Substitutions in a minibinder directed at the pyrophosphatase PpaX

The target was the pyrophosphatase PpaX, or possibly one domain of it. The site was a surface of helices, loops and a short stretch of strand, with both nonpolar and acidic side chains. All structures and binding outcomes were predicted from modeled complexes, and none was measured.

Target sequence: MIDTVLFDLDGTIIDTNELIITTFLHVIQKNQLRPHTREEIIPYMGMTLEHQLQVFSGREEVADLVADYRKYNRERHDELVGEFPYVKEVLGKLHDRGITLGVVTTKIRETAMLALERFGLLEYMQAIVTVEDVEHPKPHPEPILTALEQLKASPDRTLMVGDSAADLQCAHAAGVLSAGVAWSLKGVEELQKYEPDFILKDMTDLYGVLGWEPVNP

Starting minibinder, 88 residues: SPENFNPEADPKLVEEILDRVEARLAELRAERDAIRAAGLDGTPEGLEARAERLTALRLISRQLNRVAGNPQFAERIRRARETVAELQ

Here is the predicted structure of the unmutated complex.
């Protein structure tokens, strides 16, 4: 039985898709980099910020672009961040029934904590593993293994939920179950190439994954 | 490709994955042997332990299949698969 669920943050439990895309477009335009479309940005979402900016800029050193990204991202956060349907309801129910919950994200701790607090999700989380906590970010298994160690959780009873290839690859390399989310901007067909154990149509599908009876009509 | 890192083809990571798989298989074998030695195989406790072991073996088999394209690890993968079959 699954007793532990780990979540990616961006694009999975908090709708940061528009914020992230708009921030990259701003940074690209401000720094006169090669123009990118939304379609060119989306495939890289879920990688670390540094890796994404290295790709979009063609530079190895991107500290100036990271600083620009983080400044603009903070300025626009409250305007452009939203919720996905059922997320708070479902996570609250899982927490109240004794499921161990955690976050595994490539986001920095400052902004991860702000987002989780703003949407009332922080109180459900027993571990928050951010990009600062690991040497090797997703898709390397270290972030999930770090969360499992903090939680004293068994890989065999753990599910990783995410919206990107990096999430699914991280889960499988760590030896945990995986779920791709159908609301991913990557699309279900793309996620299925990585052979997730589950695809969630919305977050209420977790009840069935956990073997629970429906609790609300 | 948007994903330049493929953990299933990185020899260093594959070795780390196989180290953890081998350690986990040793734990599963020890658990099975302890259940047998205690005479618990047909009990509710023993049946639940077996169901959990089968779930773990399914995840291990998937990990092994994902790294199977690495010929330098072929013998370790083959031995791990034999242990999976033994423990089912």
């Amino acid at each position: 039985m699954i007793d532990t669920v780990l979540f990616d943050l961006d694009g999975t439990i908090i709708d940061t898709n528009e914020l992230i895309i708009t921030t990259f477009l701003h940074v690209i335009q401000k720094n006169q980099l090669r123009p990118h479309t939304r379609e060119e940005i989306i495939p890289y979402m879920g990688m670390t910020l540094e890796h994404q900016l290295q790709v979009f800029s063609g530079r190895e050193e991107v500290a100036d672009l990271v600083a620009d990204y983080r400044k603009y991202n903070r300025e626009r956060h409250d305007e452009l961040v939203g919720e996905f349907p059922y997320v708070k309801e479902v996570l609250g129910k899982l927490h109240d029934r004794g499921i161990t919950l955690g976050v595994v994200t490539t986001k920095i701790r400052e902004t991860a904590m702000l987002a989780l607090e703003r949407f009332g999700l922080l109180e459900y989380m027993q571990a928050i593993v951010t990009v600062e906590d690991v040497e090797h970010p997703k898709p390397h298994p270290e972030p999930i293994l770090t969360a499992l160690e903090q939680l004293k959780a068994s890989p065999d009873r753990t599910l990783m939920v995410g919206d990107s290839a990096a999430d699914l690859q991280c889960a499988h390399a760590a030896g945990v179950l995986s779920a791709g989310v159908a609301w991913s901007l990557k699309g279900v067909e793309e996620l299925q190439k990585y052979e997730p154990d589950f695809i969630l149509k919305d977050m209420t599908d977790l009840y069935g994954v956990l073997g629970w009876e429906p609790v609300n009509p | 490709s948007p994903e330049n890192f493929n953990p299933e083809a990185d020899p260093k990571l594959v070795e780390e994955i196989l180290d953890r798989v081998e350690a986990r298989l040793a734990e599963l074998r020890a658990e099975r042997d302890a259940i047998r030695a205690a005479g618990l195989d047909g009990t509710p406790e023993g049946l639940e332990a077996r169901a959990e072991r089968l779930t773990a073996l399914r995840l291990i088999s998937r990990q092994l299949n994902r790294v199977a394209g690495n010929p330098q690890f072929a013998e370790r993968i083959r031995r791990a698969r034999e242990t999976v079959a033994e423990l089912q």

The starting binder met the target through its N-terminal loop and first two helices. The loop lay near the target's Tyr44, Pro139 and Gln169, helix 1 near its Pro141 and Leu145, and helix 2 across its Asp156, His172 and Asp197. Each mutant was made from, and compared with, the best design to that point, termed the incumbent.

1. With Pro2→Tyr in place, predicted binding was far stronger than for the starting design. In the binder's N-terminal loop, proline had rested against the target's Pro43 and Tyr44, whereas tyrosine lay against Met47 and His51. The whole binder shifted: its Arg20 and Arg58 gained salt bridges to the target's Glu149 and Asp197, while its Arg66 lost one to Glu195. The benefit may have come from this repositioning as well as the larger aromatic surface. The mutant became the incumbent.

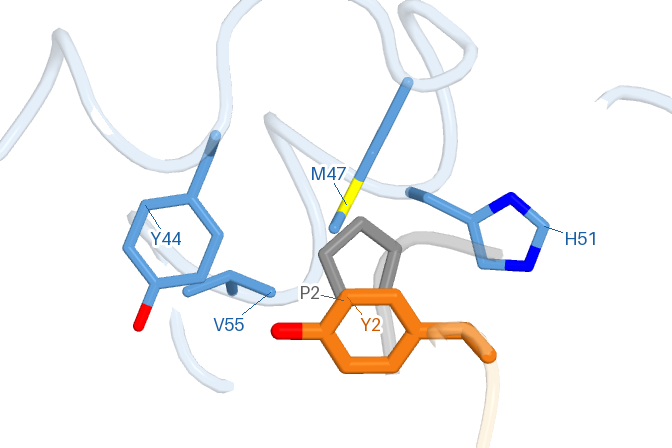
Pro2→Tyr, with the old binder superposed on the new pose, showing the old side chain in gray, the new in orange and the target's Tyr44, Met47, His51 and Val55 in blue. The close-ups each come from a single predicted structure, whose polar contacts are dashed; some don't hold up in repeat predictions, and the text doesn't count them.

2. The pair Leu59→Thr and Arg62→Tyr was predicted to be very harmful to binding. In helix 2, leucine had covered the target's Asp156, Val176 and Leu177, while arginine had hydrogen-bonded to His172 and the Val176 backbone and paired with Asp197. The mutant could not be placed reliably, so its contacts were unknown. Reduced nonpolar bulk and the missing positive charge were both plausible causes.

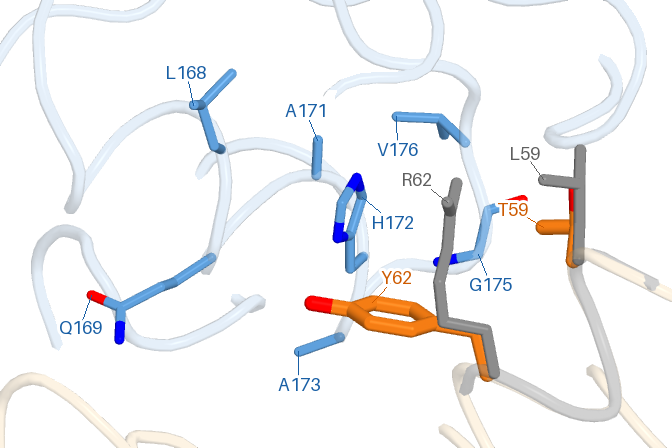
Leu59→Thr and Arg62→Tyr, superposed on the incumbent's pose, near the target's His172, Gly175 and Val176.

3. For Glu3→Met, computed binding was steady. This loop residue exchanged contact with the target's Met47 for contact with His51 and Pro139. Replacing an acid with a flexible nonpolar chain apparently traded comparable interactions, and the substitution was not kept.

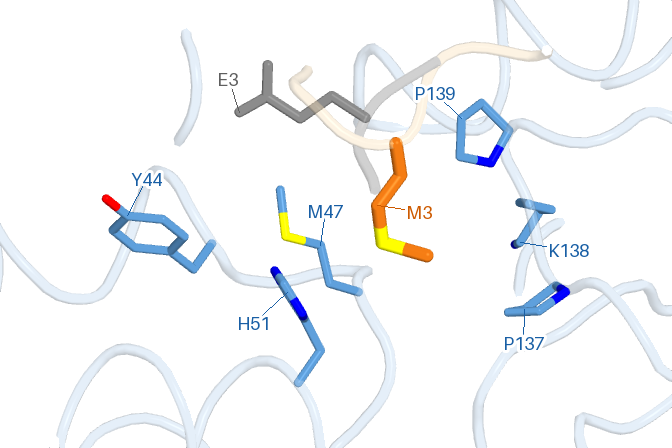
Glu3→Met among the target's Met47, His51 and Pro139.

4. Modeled binding with Tyr2→Pro and Glu8→Ala improved. The restored proline touched the target's Met47, though not His51, and its backbone hydrogen-bonded to Gln169. The binder's Phe5 moved off the target's Pro141 and onto Pro139 and Gln169. This mutant, the new incumbent, differed from the start only by Ala8, which pointed to a benefit from that substitution. The contacts did not explain it, since neither residue at that loop position consistently touched the target.

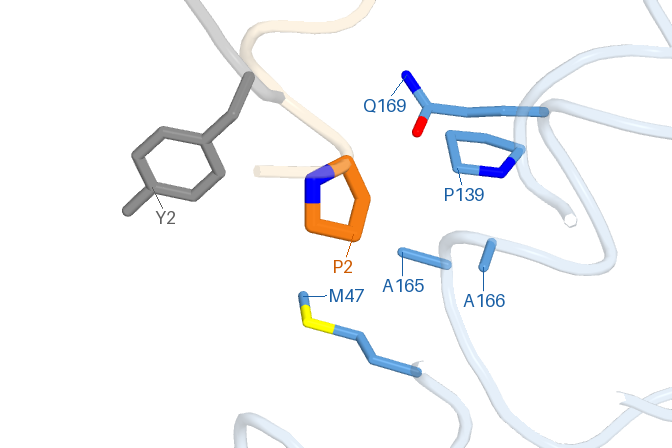
Tyr2→Pro, with the old binder superposed on the new pose, beside the target's Met47, Ala165 and Gln169.

5. Between the incumbent and the Ile77→Val mutant, neither was predicted to be the better binder. Position 77, in helix 3, had no lasting target contact with either residue, so removing a methyl group probably mattered little. The binder's Pro2 picked up a contact with the target's Ala166, but the incumbent stood.

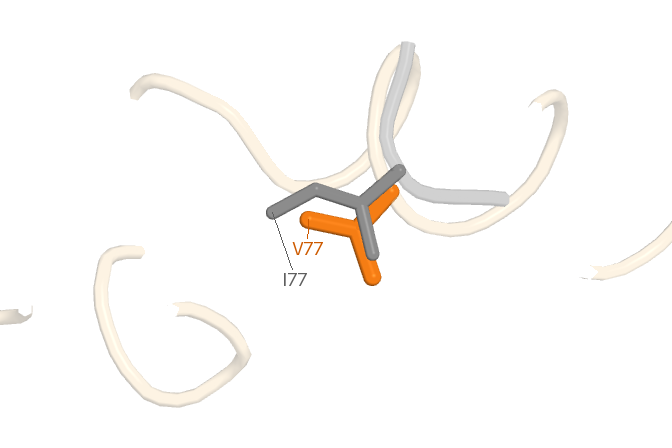
Ile77→Val, with no target residue near enough to be drawn.

6. With Ala56→His, the mutant ranked far below the incumbent in predicted binding. In helix 2, alanine had sat against the target's Asp156. Histidine kept that contact and added a hydrogen bond to the same aspartate. The cost of fitting a ring where a methyl group had been may have outweighed the new bond.

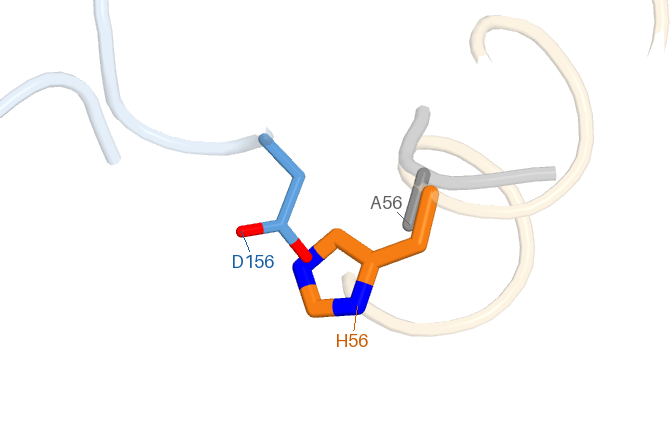
Ala56→His opposite the target's Asp156.

7. With Arg58→His and Arg66→Leu in place, binding was expected to be stronger than for the incumbent. In helix 2, His58 replaced a salt bridge to the target's Asp197 with a hydrogen bond. Leu66 gave up a hydrogen bond to the target's His172 but still lay against His172 and Ala173, and the binder's Phe5 now reached Ala173 too. Leucine may have suited that ring and methyl group better than a charged chain, although neither substitution was tested alone. Both were carried forward.

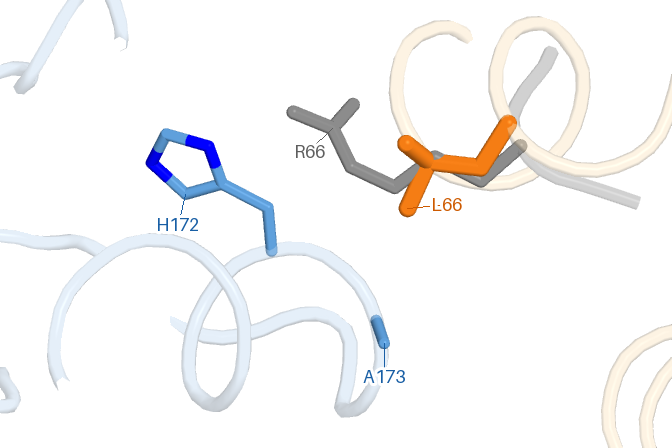
Arg66→Leu beside the target's His172 and Ala173.

8. For computed binding, Ser1→Arg with Leu59→Trp was highly detrimental. The binder's first residue only grazed the target, at Met47 before and Tyr44 afterward. Tryptophan retained the target's Asp156 and Leu177 and reached Asp197, but lost Gly175 and Val176, and the binder's His58 no longer bonded to Asp197. A poorly fitting indole seemed the likelier cause, though it was not isolated.

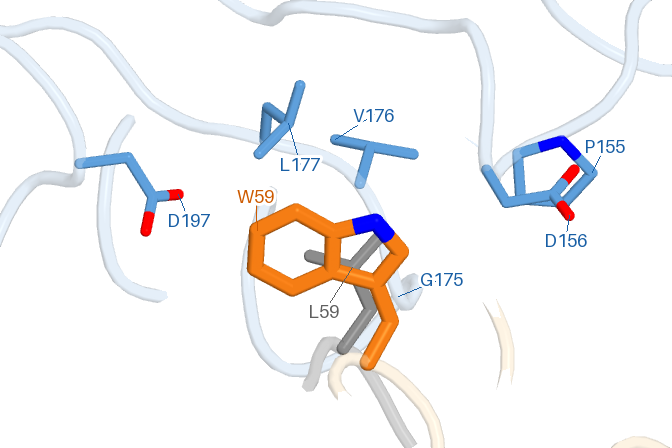
Leu59→Trp among the target's Asp156, Gly175, Val176, Leu177 and Asp197.

9. For Ala56→Met, predicted binding was lower. Methionine, like alanine, touched only the target's Asp156. The penalty was milder than for histidine, consistent with a cramped position that accommodated a flexible chain more readily than a rigid ring.

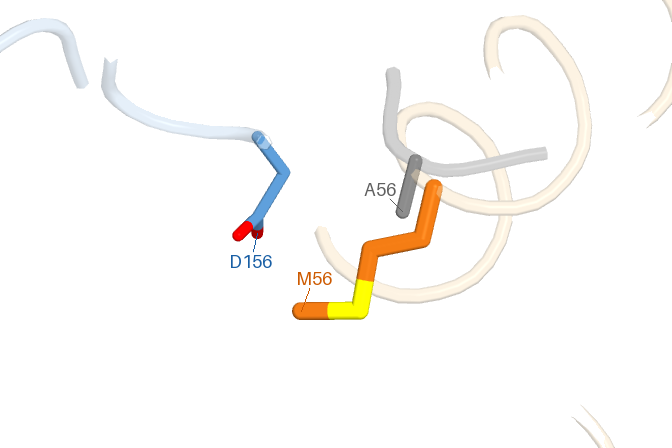
Ala56→Met next to the target's Asp156.

10. Binding with Arg24→Tyr and Gln63→Thr worsened greatly in the prediction. In helix 1, tyrosine reduced a salt bridge with the target's Asp156 to a hydrogen bond. In helix 2, glutamine had bonded to the target's Ala173 backbone and touched Gly175, whereas the shorter threonine bonded to the His172 backbone. The binder's His58 also lost its bond to the target's Asp197. Charge, reach or both may have mattered.

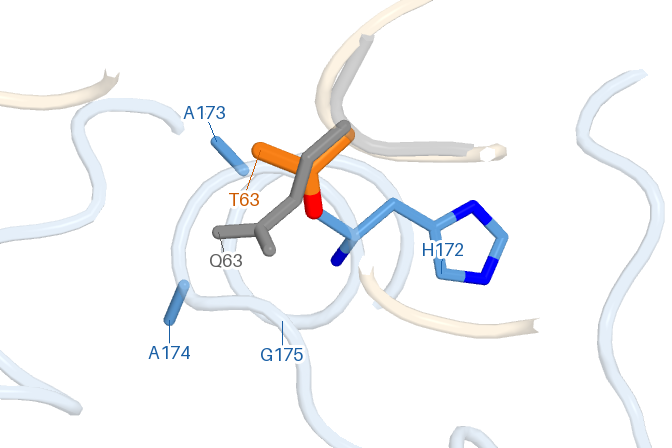
Gln63→Thr alongside the target's His172 to Gly175.

11. Of the incumbent and the mutant carrying Ala56→Arg and Leu66→Ala, the better predicted binder was by far the incumbent. Arginine touched the target's Asp156 but formed no salt bridge despite its opposite charge. Alanine at position 66 no longer held the target's His172 and Ala173, and the binder's Phe5 also lost Ala173. Crowding at one position and a gap at the other could each have contributed.

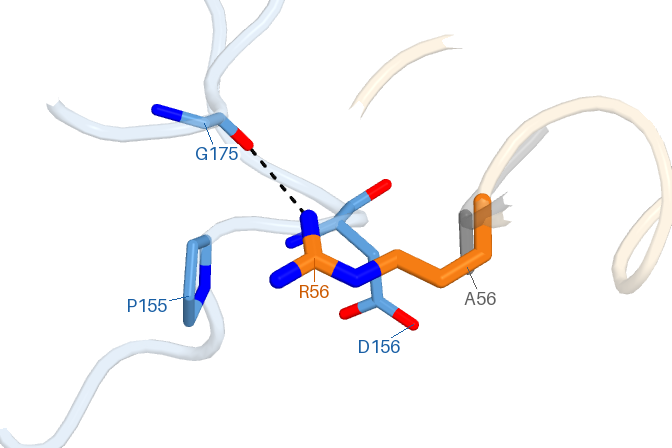
Ala56→Arg near the target's Pro155, Asp156 and Gly175.

12. With Leu13→Arg, the mutant was expected to rank far below the incumbent as a binder. Leucine, in helix 1, had nestled against the target's His140 and Pro141, and arginine kept only His140. These two rings apparently favored a compact nonpolar partner over a long, charged one.

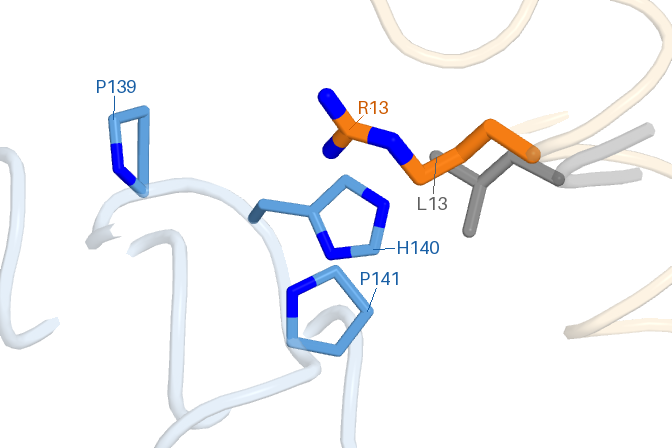
Leu13→Arg facing the target's Pro139, His140 and Pro141.

13. With Glu52→Leu and Leu59→Lys in place, modeled binding was far weaker than for the incumbent. Position 52, in helix 2, merely brushed the target's Met1 in either form. Lysine preserved contact with the target's Gly175, Val176 and Leu177 and formed a salt bridge and a backbone hydrogen bond with Asp156, while the binder's Ala56 lost touch with that aspartate. The new bonds may not have repaid the cost of partly burying a charge, although Leu52 could not be excluded as a cause.

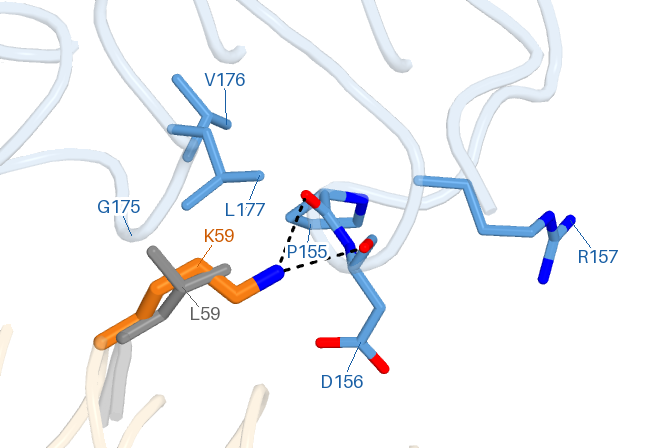
Leu59→Lys with the target's Asp156, Gly175, Val176 and Leu177.

14. The combination of Leu59→Glu and Leu66→Phe was computed to be severely damaging to binding. No dependable arrangement of the complex emerged, leaving the new contacts unknown. In the incumbent's geometry, glutamate would have brought a like charge close to the target's Asp156, and phenylalanine might have crowded His172 and Ala173.

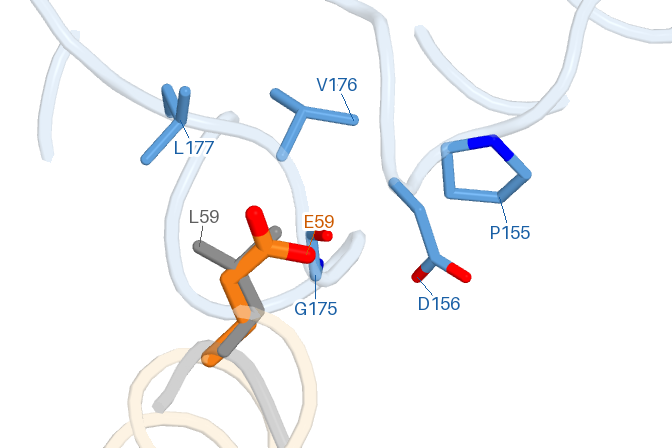
Leu59→Glu near the target's Asp156, Val176 and Leu177.

15. For Arg20→Phe with Arg62→Ile, predicted binding was much lower. In helix 1, position 20 switched from the target's Leu145 to Pro155. Isoleucine still touched the target's His172, but could not reproduce arginine's hydrogen bonds to His172 and the Val176 backbone, or its salt bridge with Asp197. Losing this network was a plausible cause, although here, as in mutant 2, Arg62 was not replaced alone.

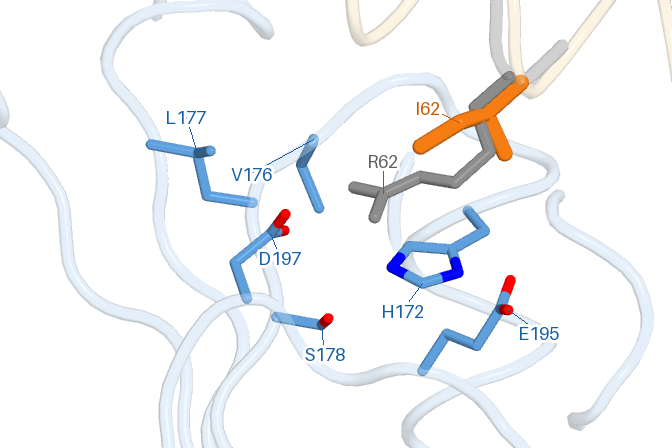
Arg62→Ile among the target's His172, Val176 and Asp197.

16. Computed binding with Arg20→Lys and Arg24→Gly worsened. Lysine conserved both the positive charge and the contact with the target's Leu145, whereas glycine abolished the salt bridge to Asp156. That loss, perhaps together with glycine's tendency to loosen helices, was the more probable explanation, though the two substitutions were not separated.

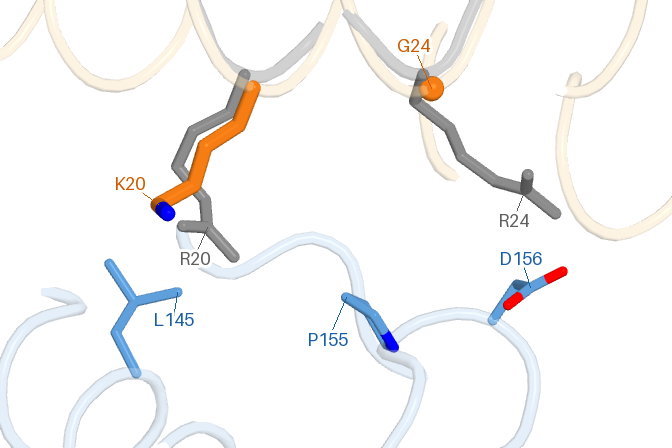
Arg20→Lys and Arg24→Gly beside the target's Leu145, Pro155 and Asp156.

The best design overall was mutant 7, which differed from the start by Glu8→Ala, Arg58→His and Arg66→Leu. It was predicted to bind far better than the starting design, and its interface was modeled with confidence.

Final sequence: SPENFNPAADPKLVEEILDRVEARLAELRAERDAIRAAGLDGTPEGLEARAERLTALHLISRQLNLVAGNPQFAERIRRARETVAELQ

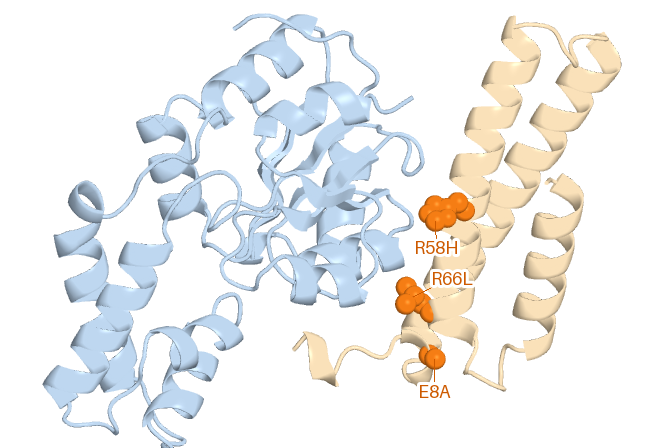
The final complex, with the target in pale blue, the binder in pale orange and the side chains that differ from the start as orange spheres.

The predictions favored an interface centered on the binder's helix 2, with a small residue at position 56 against the target's Asp156. They also favored leucine at position 59 over the target's Gly175 to Leu177, and at position 66 against its His172 and Ala173. Among polar residues, the preferred binder had Arg24 paired with the target's Asp156, Arg62 and His58 engaging the target's Asp197, and Gln63 reaching the target backbone. The binder's nonpolar Phe5 and Leu13 together covered the target's Pro139 to Pro141 loop.

The clearest changes to avoid, each tested alone, were added bulk at binder position 56 and arginine at position 13. Replacing the binder's Arg24, Leu59 or Arg62 was also disfavored in every case, though only in paired substitutions. In these models, an added hydrogen bond or salt bridge was no assurance of improvement where a nonpolar side chain already fitted.